Nanobody replacements against a DUF4268 protein

The target is a DUF4268 domain-containing protein from Bacillota: MKEAHEEGNSFANVNPSKSNWISGFFGISGFKINCVANFDFAMVELYLGKVKKEENKKAFDMLIRYKDDIEKALGVSLVWSREDDMKTSKISYKLNNVSIKNETDWLQMAKFHAEWSKKFYDVIVPYLRNF

The starting nanobody, numbered sequentially along its chain, is: EVQLQASGGGFVQPGGSLRLSCAASGSTFSNYAMGWFRQAPGKEREFVSAINAGGSGDSYYADSVKGRFTISRDNSKNTVYLQMNSLRAEDTATYYCAPLLFAVLNEEFGYWGQGTQVTVSS

The two are predicted to dock like this:
Amino acid sequence: MKEAHEEGNSFANVNPSKSNWISGFFGISGFKINCVANFDFAMVELYLGKVKKEENKKAFDMLIRYKDDIEKALGVSLVWSREDDMKTSKISYKLNNVSIKNETDWLQMAKFHAEWSKKFYDVIVPYLRNF
Amino acid sequence: EVQLQASGGGFVQPGGSLRLSCAASGSTFSNYAMGWFRQAPGKEREFVSAINAGGSGDSYYADSVKGRFTISRDNSKNTVYLQMNSLRAEDTATYYCAPLLFAVLNEEFGYWGQGTQVTVSS
Repeated sequence: MKEAHEEGNSFANVNPSKSNWISGFFGISGFKINCVANFDFAMVELYLGKVKKEENKKAFDMLIRYKDDIEKALGVSLVWSREDDMKTSKISYKLNNVSIKNETDWLQMAKFHAEWSKKFYDVIVPYLRNF
Repeated sequence: EVQLQASGGGFVQPGGSLRLSCAASGSTFSNYAMGWFRQAPGKEREFVSAINAGGSGDSYYADSVKGRFTISRDNSKNTVYLQMNSLRAEDTATYYCAPLLFAVLNEEFGYWGQGTQVTVSS
């Protein structure tokens, strides 16, 4: 995690289109790990967003068969959102009771994003490489 | 493809009003706080307003627009709105909508959409 959180209200300094990219990191086009900052939680999200809906649902359905193994390796329960009526599917983990509106929360949120994006990469992404 | 489509811009005289819309397709955006941003020629993109995820309506405004602009969302339509009243020449810019994402691992970030031009001139 690397975007600087500047003074005052963090919204003014967000530039998500120019965030540091690890291009080609998965080698899997359409699958992403998003770091989300809301007014009441932070979230890390595996985003299954290939062009074809069927591919996203097959990937989700494969991953969920290993749900217990994945959650045991991570030490937490995840939110598994197939989103049947949408093209994409999502798997996520939240840090509750933090807000982008509170400057004193910014360090905690950044640490959460850095830690959990790496954990998602290390634990979940390997399943997708063999899919 | 997941797309964000901003619309509703145009030409308006000072003191006038416009309503911008940002419709998302292909993915559910109700779990993202959504923001409006603007960029005038020769200036950096700046934050305008944001609305929290979900249906609470909790929102935040840059000081330059407080009291004049109102952000809202309709999650059943996957759409965010910006009602702009009492427009000023300084509000002239291209307006963009985006989720508040701080980093995206694996691919370049691509949620900005095309933006919509707002021109306030006497």

Every structure and binding outcome here comes from computation rather than measurement.

The first mutant changes the nanobody's Thr28 to Ile, Val104 to Ser and Glu108 to Gln. In CDR1, Thr28 hydrogen-bonds through its backbone to target Lys90, while the two CDR3 residues make no lasting contact. Is this likely to hurt the interaction? Yes, predicted binding falls sharply and no reliable pose emerges. The old contacts don't explain why, since isoleucine could keep a backbone bond. The starting design remains the baseline.

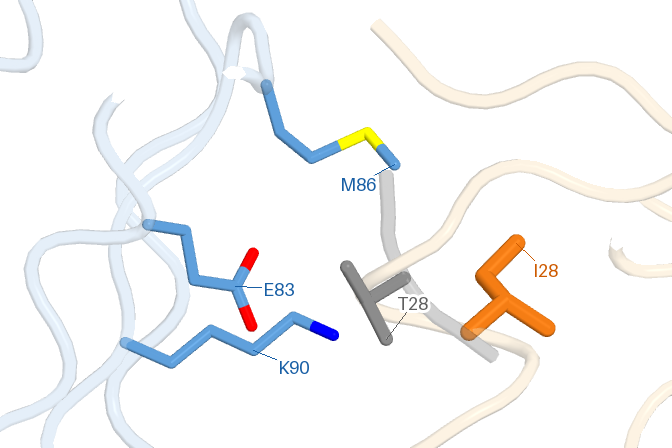
Thr28 to Ile near target Met86 and Lys90, with the old side chain gray, the new one orange and target residues blue. Throughout, dashed lines are the polar contacts of just the one model drawn; only those that persist from model to model count as bonds in the text.

Next come Tyr32 to Phe and Ser59 to Lys. Tyr32 rests against target Val36 and Glu45 and hydrogen-bonds to Glu45 and Lys90, while Ser59 grazes target Phe39 and Lys101. Would the pair be expected to raise or lower binding? Lower it greatly, with no trustworthy pose. Phenylalanine lacks tyrosine's hydrogen-bonding hydroxyl, and the new lysine may repel Lys101, so either could be responsible.

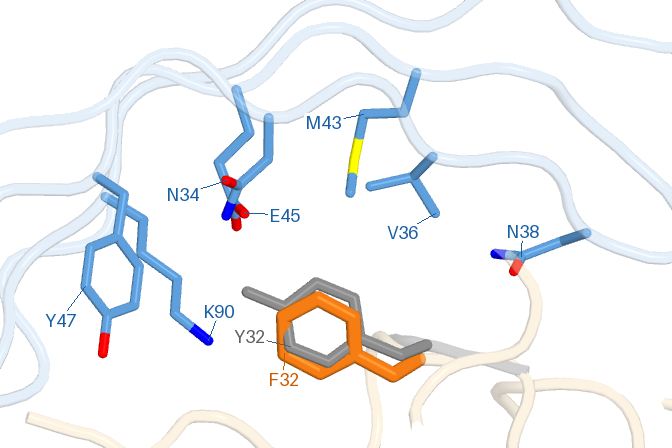
Tyr32 to Phe near target Val36, Glu45 and Lys90.

Another mutant combines Ala53 to Val, Gly57 to Asp and Leu101 to Gly. Ala53 brushes target Asn38, Gly57 has no regular partner, and Leu101 lies against target Asn34 and Val36. Is it a tighter or a looser binder? Far looser, the prediction says, and its placement is uncertain. Glycine removes the leucine's packing and may make CDR3 floppier, though the CDR2 replacements could also contribute.

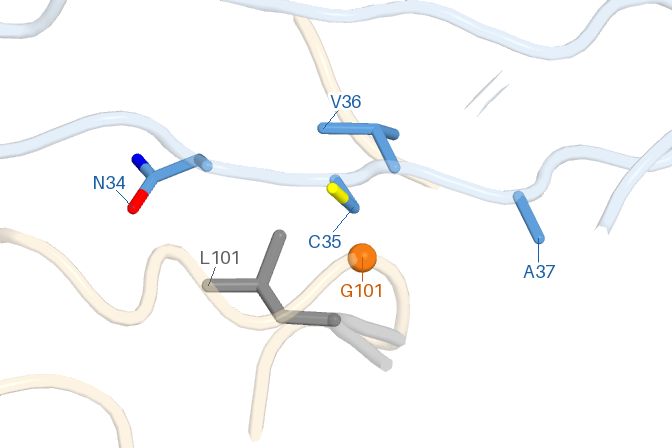
Leu101 to Gly near target Asn34 and Val36.

Now take Ser27 to Phe, Thr28 to Asn and Tyr111 to Ile. Ser27 sits against target Thr88 and hydrogen-bonds to it and to Lys90, which Thr28's backbone also binds. Tyr111 skims target Lys32, Asn34 and Tyr47. Does this give better affinity? No, predicted affinity is much poorer, without a convincing pose. One plausible cause is a bulky, nonpolar ring where a small hydroxyl-bearing residue fits.

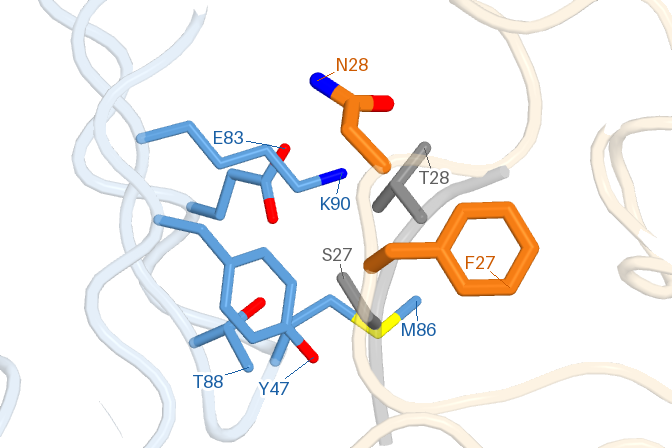
Ser27 to Phe and Thr28 to Asn near target Thr88 and Lys90.

Suppose we swap Ala50 to Leu, Ser59 to Asn and Asn106 to Leu. Ala50 packs against target Phe39, Ser59 lightly touches Phe39 and Lys101, and Asn106 has no stable contact. Would that be an upgrade? No, a predicted downgrade. Leu50 still meets Phe39, Asn59 drifts out of contact, and Leu106 only brushes target Ile22 and Ser23. The nanobody shifts, losing backbone bonds from its Ala33 to target Asn38 and from its Leu100 to target Ala37, which may account for the drop.

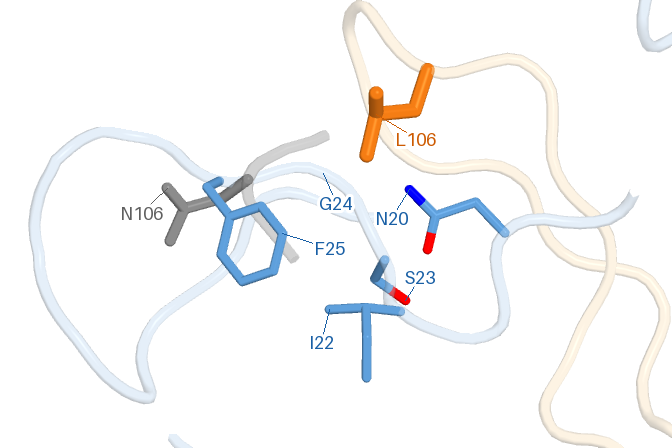
Asn106 to Leu near target Ile22 and Ser23.

Consider Ala50 to Leu alone, at that CDR2 position facing target Phe39. Is it likely to hurt the interaction? No, it is predicted to help, and it becomes the baseline. Leucine keeps the Phe39 contact, and its larger hydrophobic surface probably suits the aromatic ring. As the pose adjusts, the nanobody's Asn31 and Ala53 settle against target Phe41 and Asn38, respectively. The gain comes despite losses that include Ala33's backbone bond and the salt bridge from nanobody Asp58 to target Lys101.

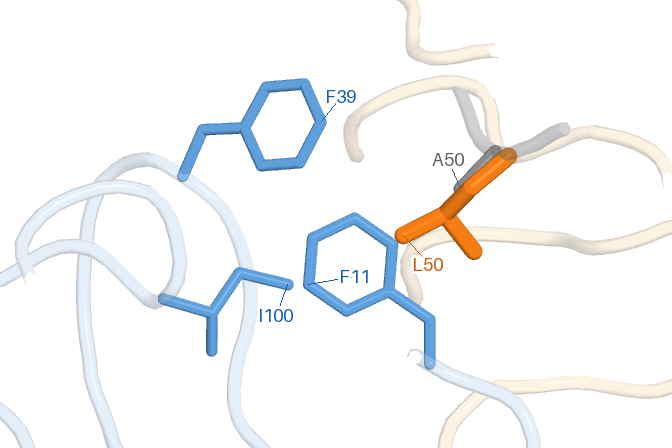
Ala50 to Leu near target Phe11, Phe39 and Ile100.

With Leu50 in place, the next replacement is Ser59 to Asn, where serine only grazes target Phe39 and Lys101. Should binding rise or fall? It is predicted to fall. Asparagine makes no lasting contact, and in the shifted pose target Phe39 loses the nanobody's Asp58 while gaining its Tyr60. The effect seems indirect, and it may explain part of the earlier triple mutant's decline.

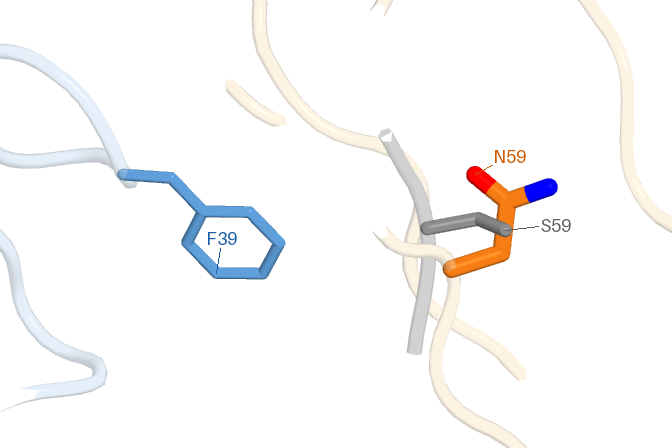
Ser59 to Asn near target Phe39.

Then come Asn31 to Gly and Asn52 to Ile. Asn31 has a backbone bond to target Asn38 and leans on Phe41. Asn52 packs against target Phe39 and hydrogen-bonds to its backbone and to Asp40. Is this mutant tighter or looser? Much looser in the model, which finds no dependable pose. Isoleucine cannot reproduce the amide's hydrogen bonds, and glycine has no side chain to offer Phe41, so both are suspects.

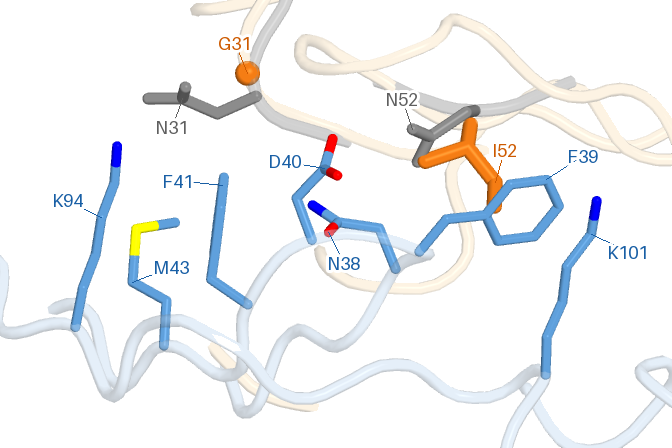
Asn31 to Gly and Asn52 to Ile near target Asn38, Phe39, Asp40 and Phe41.

In CDR3, a mutant pairs Phe102 to Leu with Glu107 to Gln. Phe102 contacts target His5, Cys35 and His113 and pairs backbones with Cys35, while Glu107 has no consistent partner. Does affinity improve? Yes, predicted affinity is better, and both replacements join the baseline. Leu102 keeps the backbone bond and packs against target Ala4, Ala37 and His113, while Gln107 just reaches target Lys32. The pose shifts, bringing nanobody Ala103, Val104 and Leu105 against target Cys35, Lys32 and Trp21, respectively. The smaller leucine may let the loop seat more closely, though its effect isn't isolated.

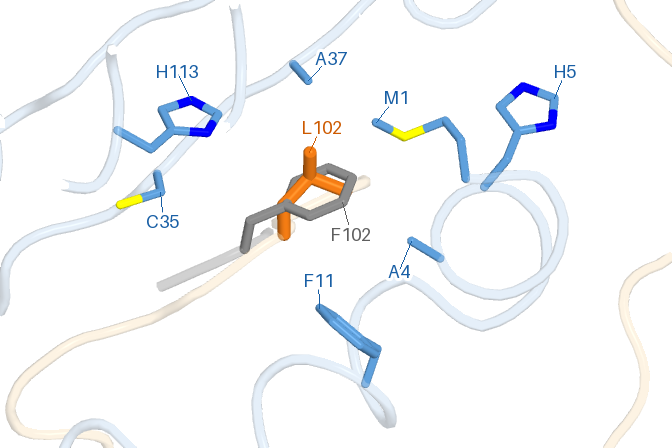
Phe102 to Leu near target Ala4, His5, Cys35, Ala37 and His113.

Suppose we now make Ala98 to Pro, Leu102 to Phe and Phe109 to Ile. Ala98 brushes target Asn9, Leu102 holds the contacts just described, and Phe109 has no firm contact. Is that an upgrade? No, a large predicted downgrade, with no credible pose. Earlier designs dock with Phe102, so the reversal alone seems insufficient. Proline's rigid backbone or the loss of Phe109's ring may distort CDR3.

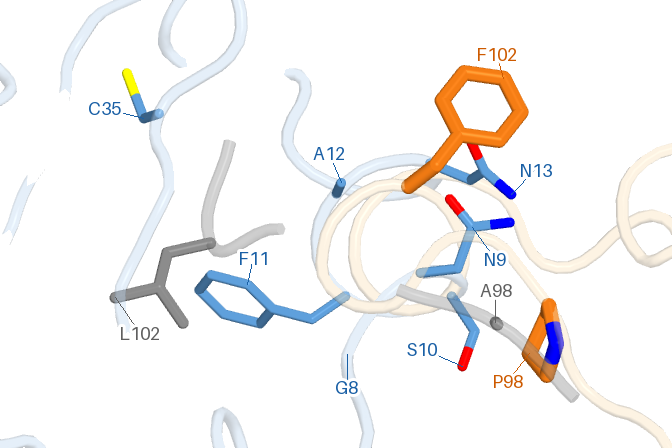
Ala98 to Pro and Leu102 to Phe near target Asn9, Phe11 and Cys35.

The next mutant has Asp58 to Glu, Asn106 to Ser and Gln107 to Glu. Asp58 rests on target Phe39, and Gln107 grazes target Lys32. Asn106 now contacts target Phe25 and Phe26 and hydrogen-bonds to the backbone of Phe25, Ile28 and Phe31. Is this likely to hurt the interaction? No, it is predicted to help, and all three enter the baseline.

Glu58 keeps Phe39 and restores the salt bridge to target Lys101, probably through its longer reach. In the shifted pose, Ser106 lies against target Trp21 and pairs backbones with Ile22 and Gly24, while Glu107 bonds to target Gly27's backbone. The nanobody's Val104 takes over the Trp21 contact from Leu105 and gains backbone bonds to target Asn20 and Ile22. A small serine may permit this close pairing, but the credit belongs to the set.

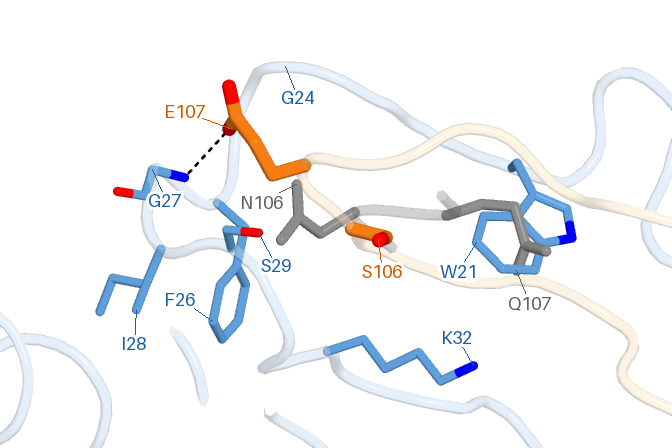
Asn106 to Ser and Gln107 to Glu near target Trp21, Gly24, Phe26 and Gly27.

Now try Ala33 to Val and Leu101 to Met. Ala33 sits against target Asn38, and Leu101 packs against target Asn34 and bonds through its backbone to Asn20. Would these raise or lower binding? Lower it steeply, according to the prediction, leaving the pose unresolved. Both preserve hydrophobic character, so shape may be the issue: valine could crowd Asn38, and methionine lacks leucine's branch.

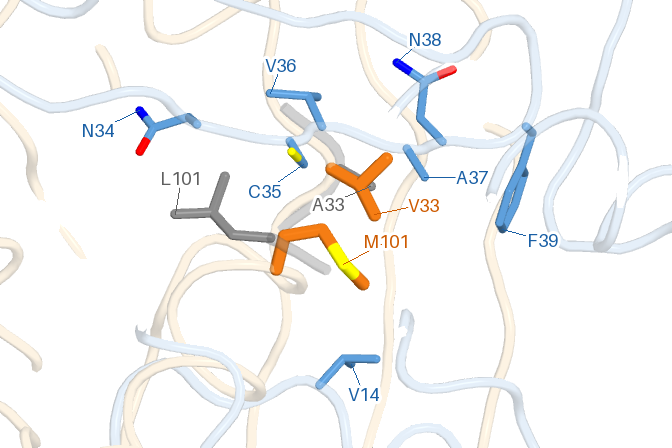
Ala33 to Val and Leu101 to Met near target Asn34, Val36 and Asn38.

Another mutant joins Tyr32 to Phe with Val104 to Leu. Tyr32 still meets target Val36, Glu45 and Lys90. Val104 contacts target Trp21 and Lys32 and pairs backbones with Asn20 and Ile22. Tighter or looser? Predicted to be far looser, with no settled pose. Both Phe32 mutants fare badly, which suggests the hydroxyl matters, but neither isolates it, and leucine might disturb the backbone pairing.

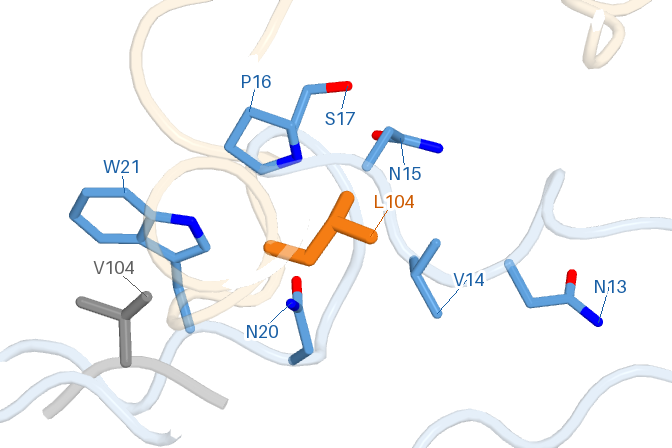
Val104 to Leu near target Asn20 and Trp21.

Asn52 to Ser changes only the CDR2 residue that packs against target Phe39 and hydrogen-bonds to its backbone and to Asp40. Does it give better affinity? No, predicted affinity is much poorer. Serine still touches Phe39 but loses the hydrogen bonds, and nanobody Asn31 lets go of target Asn38 and Phe41. New contacts elsewhere don't compensate. Alongside the isoleucine mutant, this suggests the site needs both the reach and the polarity of asparagine.

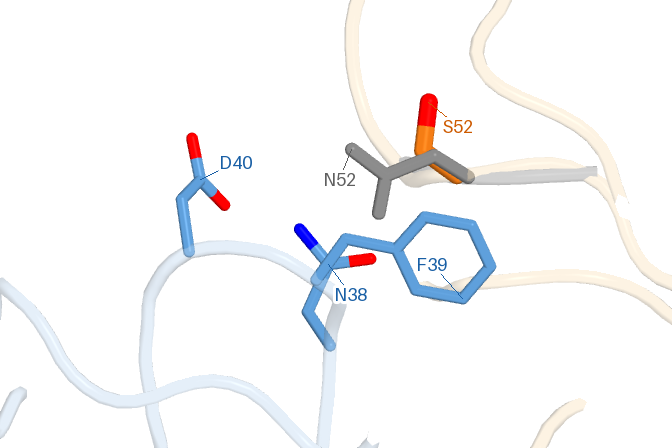
Asn52 to Ser near target Asn38, Phe39 and Asp40.

Suppose we swap Ser27 to Thr, where serine packs against target Thr88 and hydrogen-bonds to it and Lys90. Would that be an upgrade? No, the prediction is more of a wash, so the baseline keeps serine. Threonine preserves those contacts and adds one with target Tyr47, while nanobody Ala103 loses touch with target Met1. The shared hydroxyl probably makes the two interchangeable here.

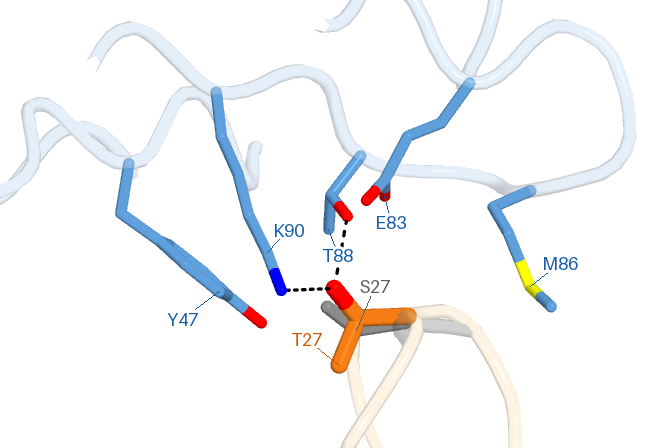
Ser27 to Thr near target Tyr47, Thr88 and Lys90.

The best design carries Ala50 to Leu, Asp58 to Glu, Phe102 to Leu and Asn106 to Ser. It is predicted to bind far better than the start, with a confidently modelled interface: EVQLQASGGGFVQPGGSLRLSCAASGSTFSNYAMGWFRQAPGKEREFVSLINAGGSGESYYADSVKGRFTISRDNSKNTVYLQMNSLRAEDTATYYCAPLLLAVLSEEFGYWGQGTQVTVSS

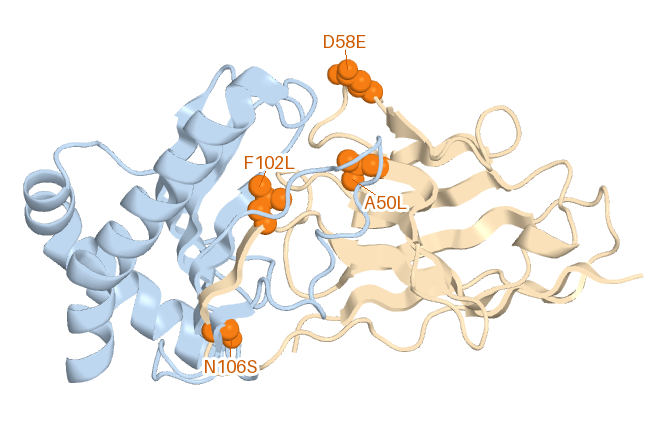
The final complex, with the target pale blue, the nanobody pale orange and side chains that differ from the start as orange spheres.

For this target, the predictions favor a CDR1 with a small hydroxyl-bearing residue at 27 for target Thr88 and Lys90, and tyrosine at 32 for target Glu45 and Lys90. In CDR2, they favor Leu50 against target Phe11 and Phe39, Asn52 bonding to Phe39 and Asp40, and serine over asparagine at 59, each supported by a single replacement. Glu58, within reach of target Lys101, has support only as part of a group.

In CDR3, they favor backbone pairing with target Cys35, Ile33 and the stretch from Asn20 to Gly24, carried by aliphatic residues at nanobody positions 101 to 105 and a small serine at 106. The clearest thing to avoid is giving up Asn52's hydrogen bonds. Combined mutants also caution, less decisively, against removing Tyr32's hydroxyl, putting a large ring at 27 or proline at 98, and reshaping Ala33, Leu101 or Val104.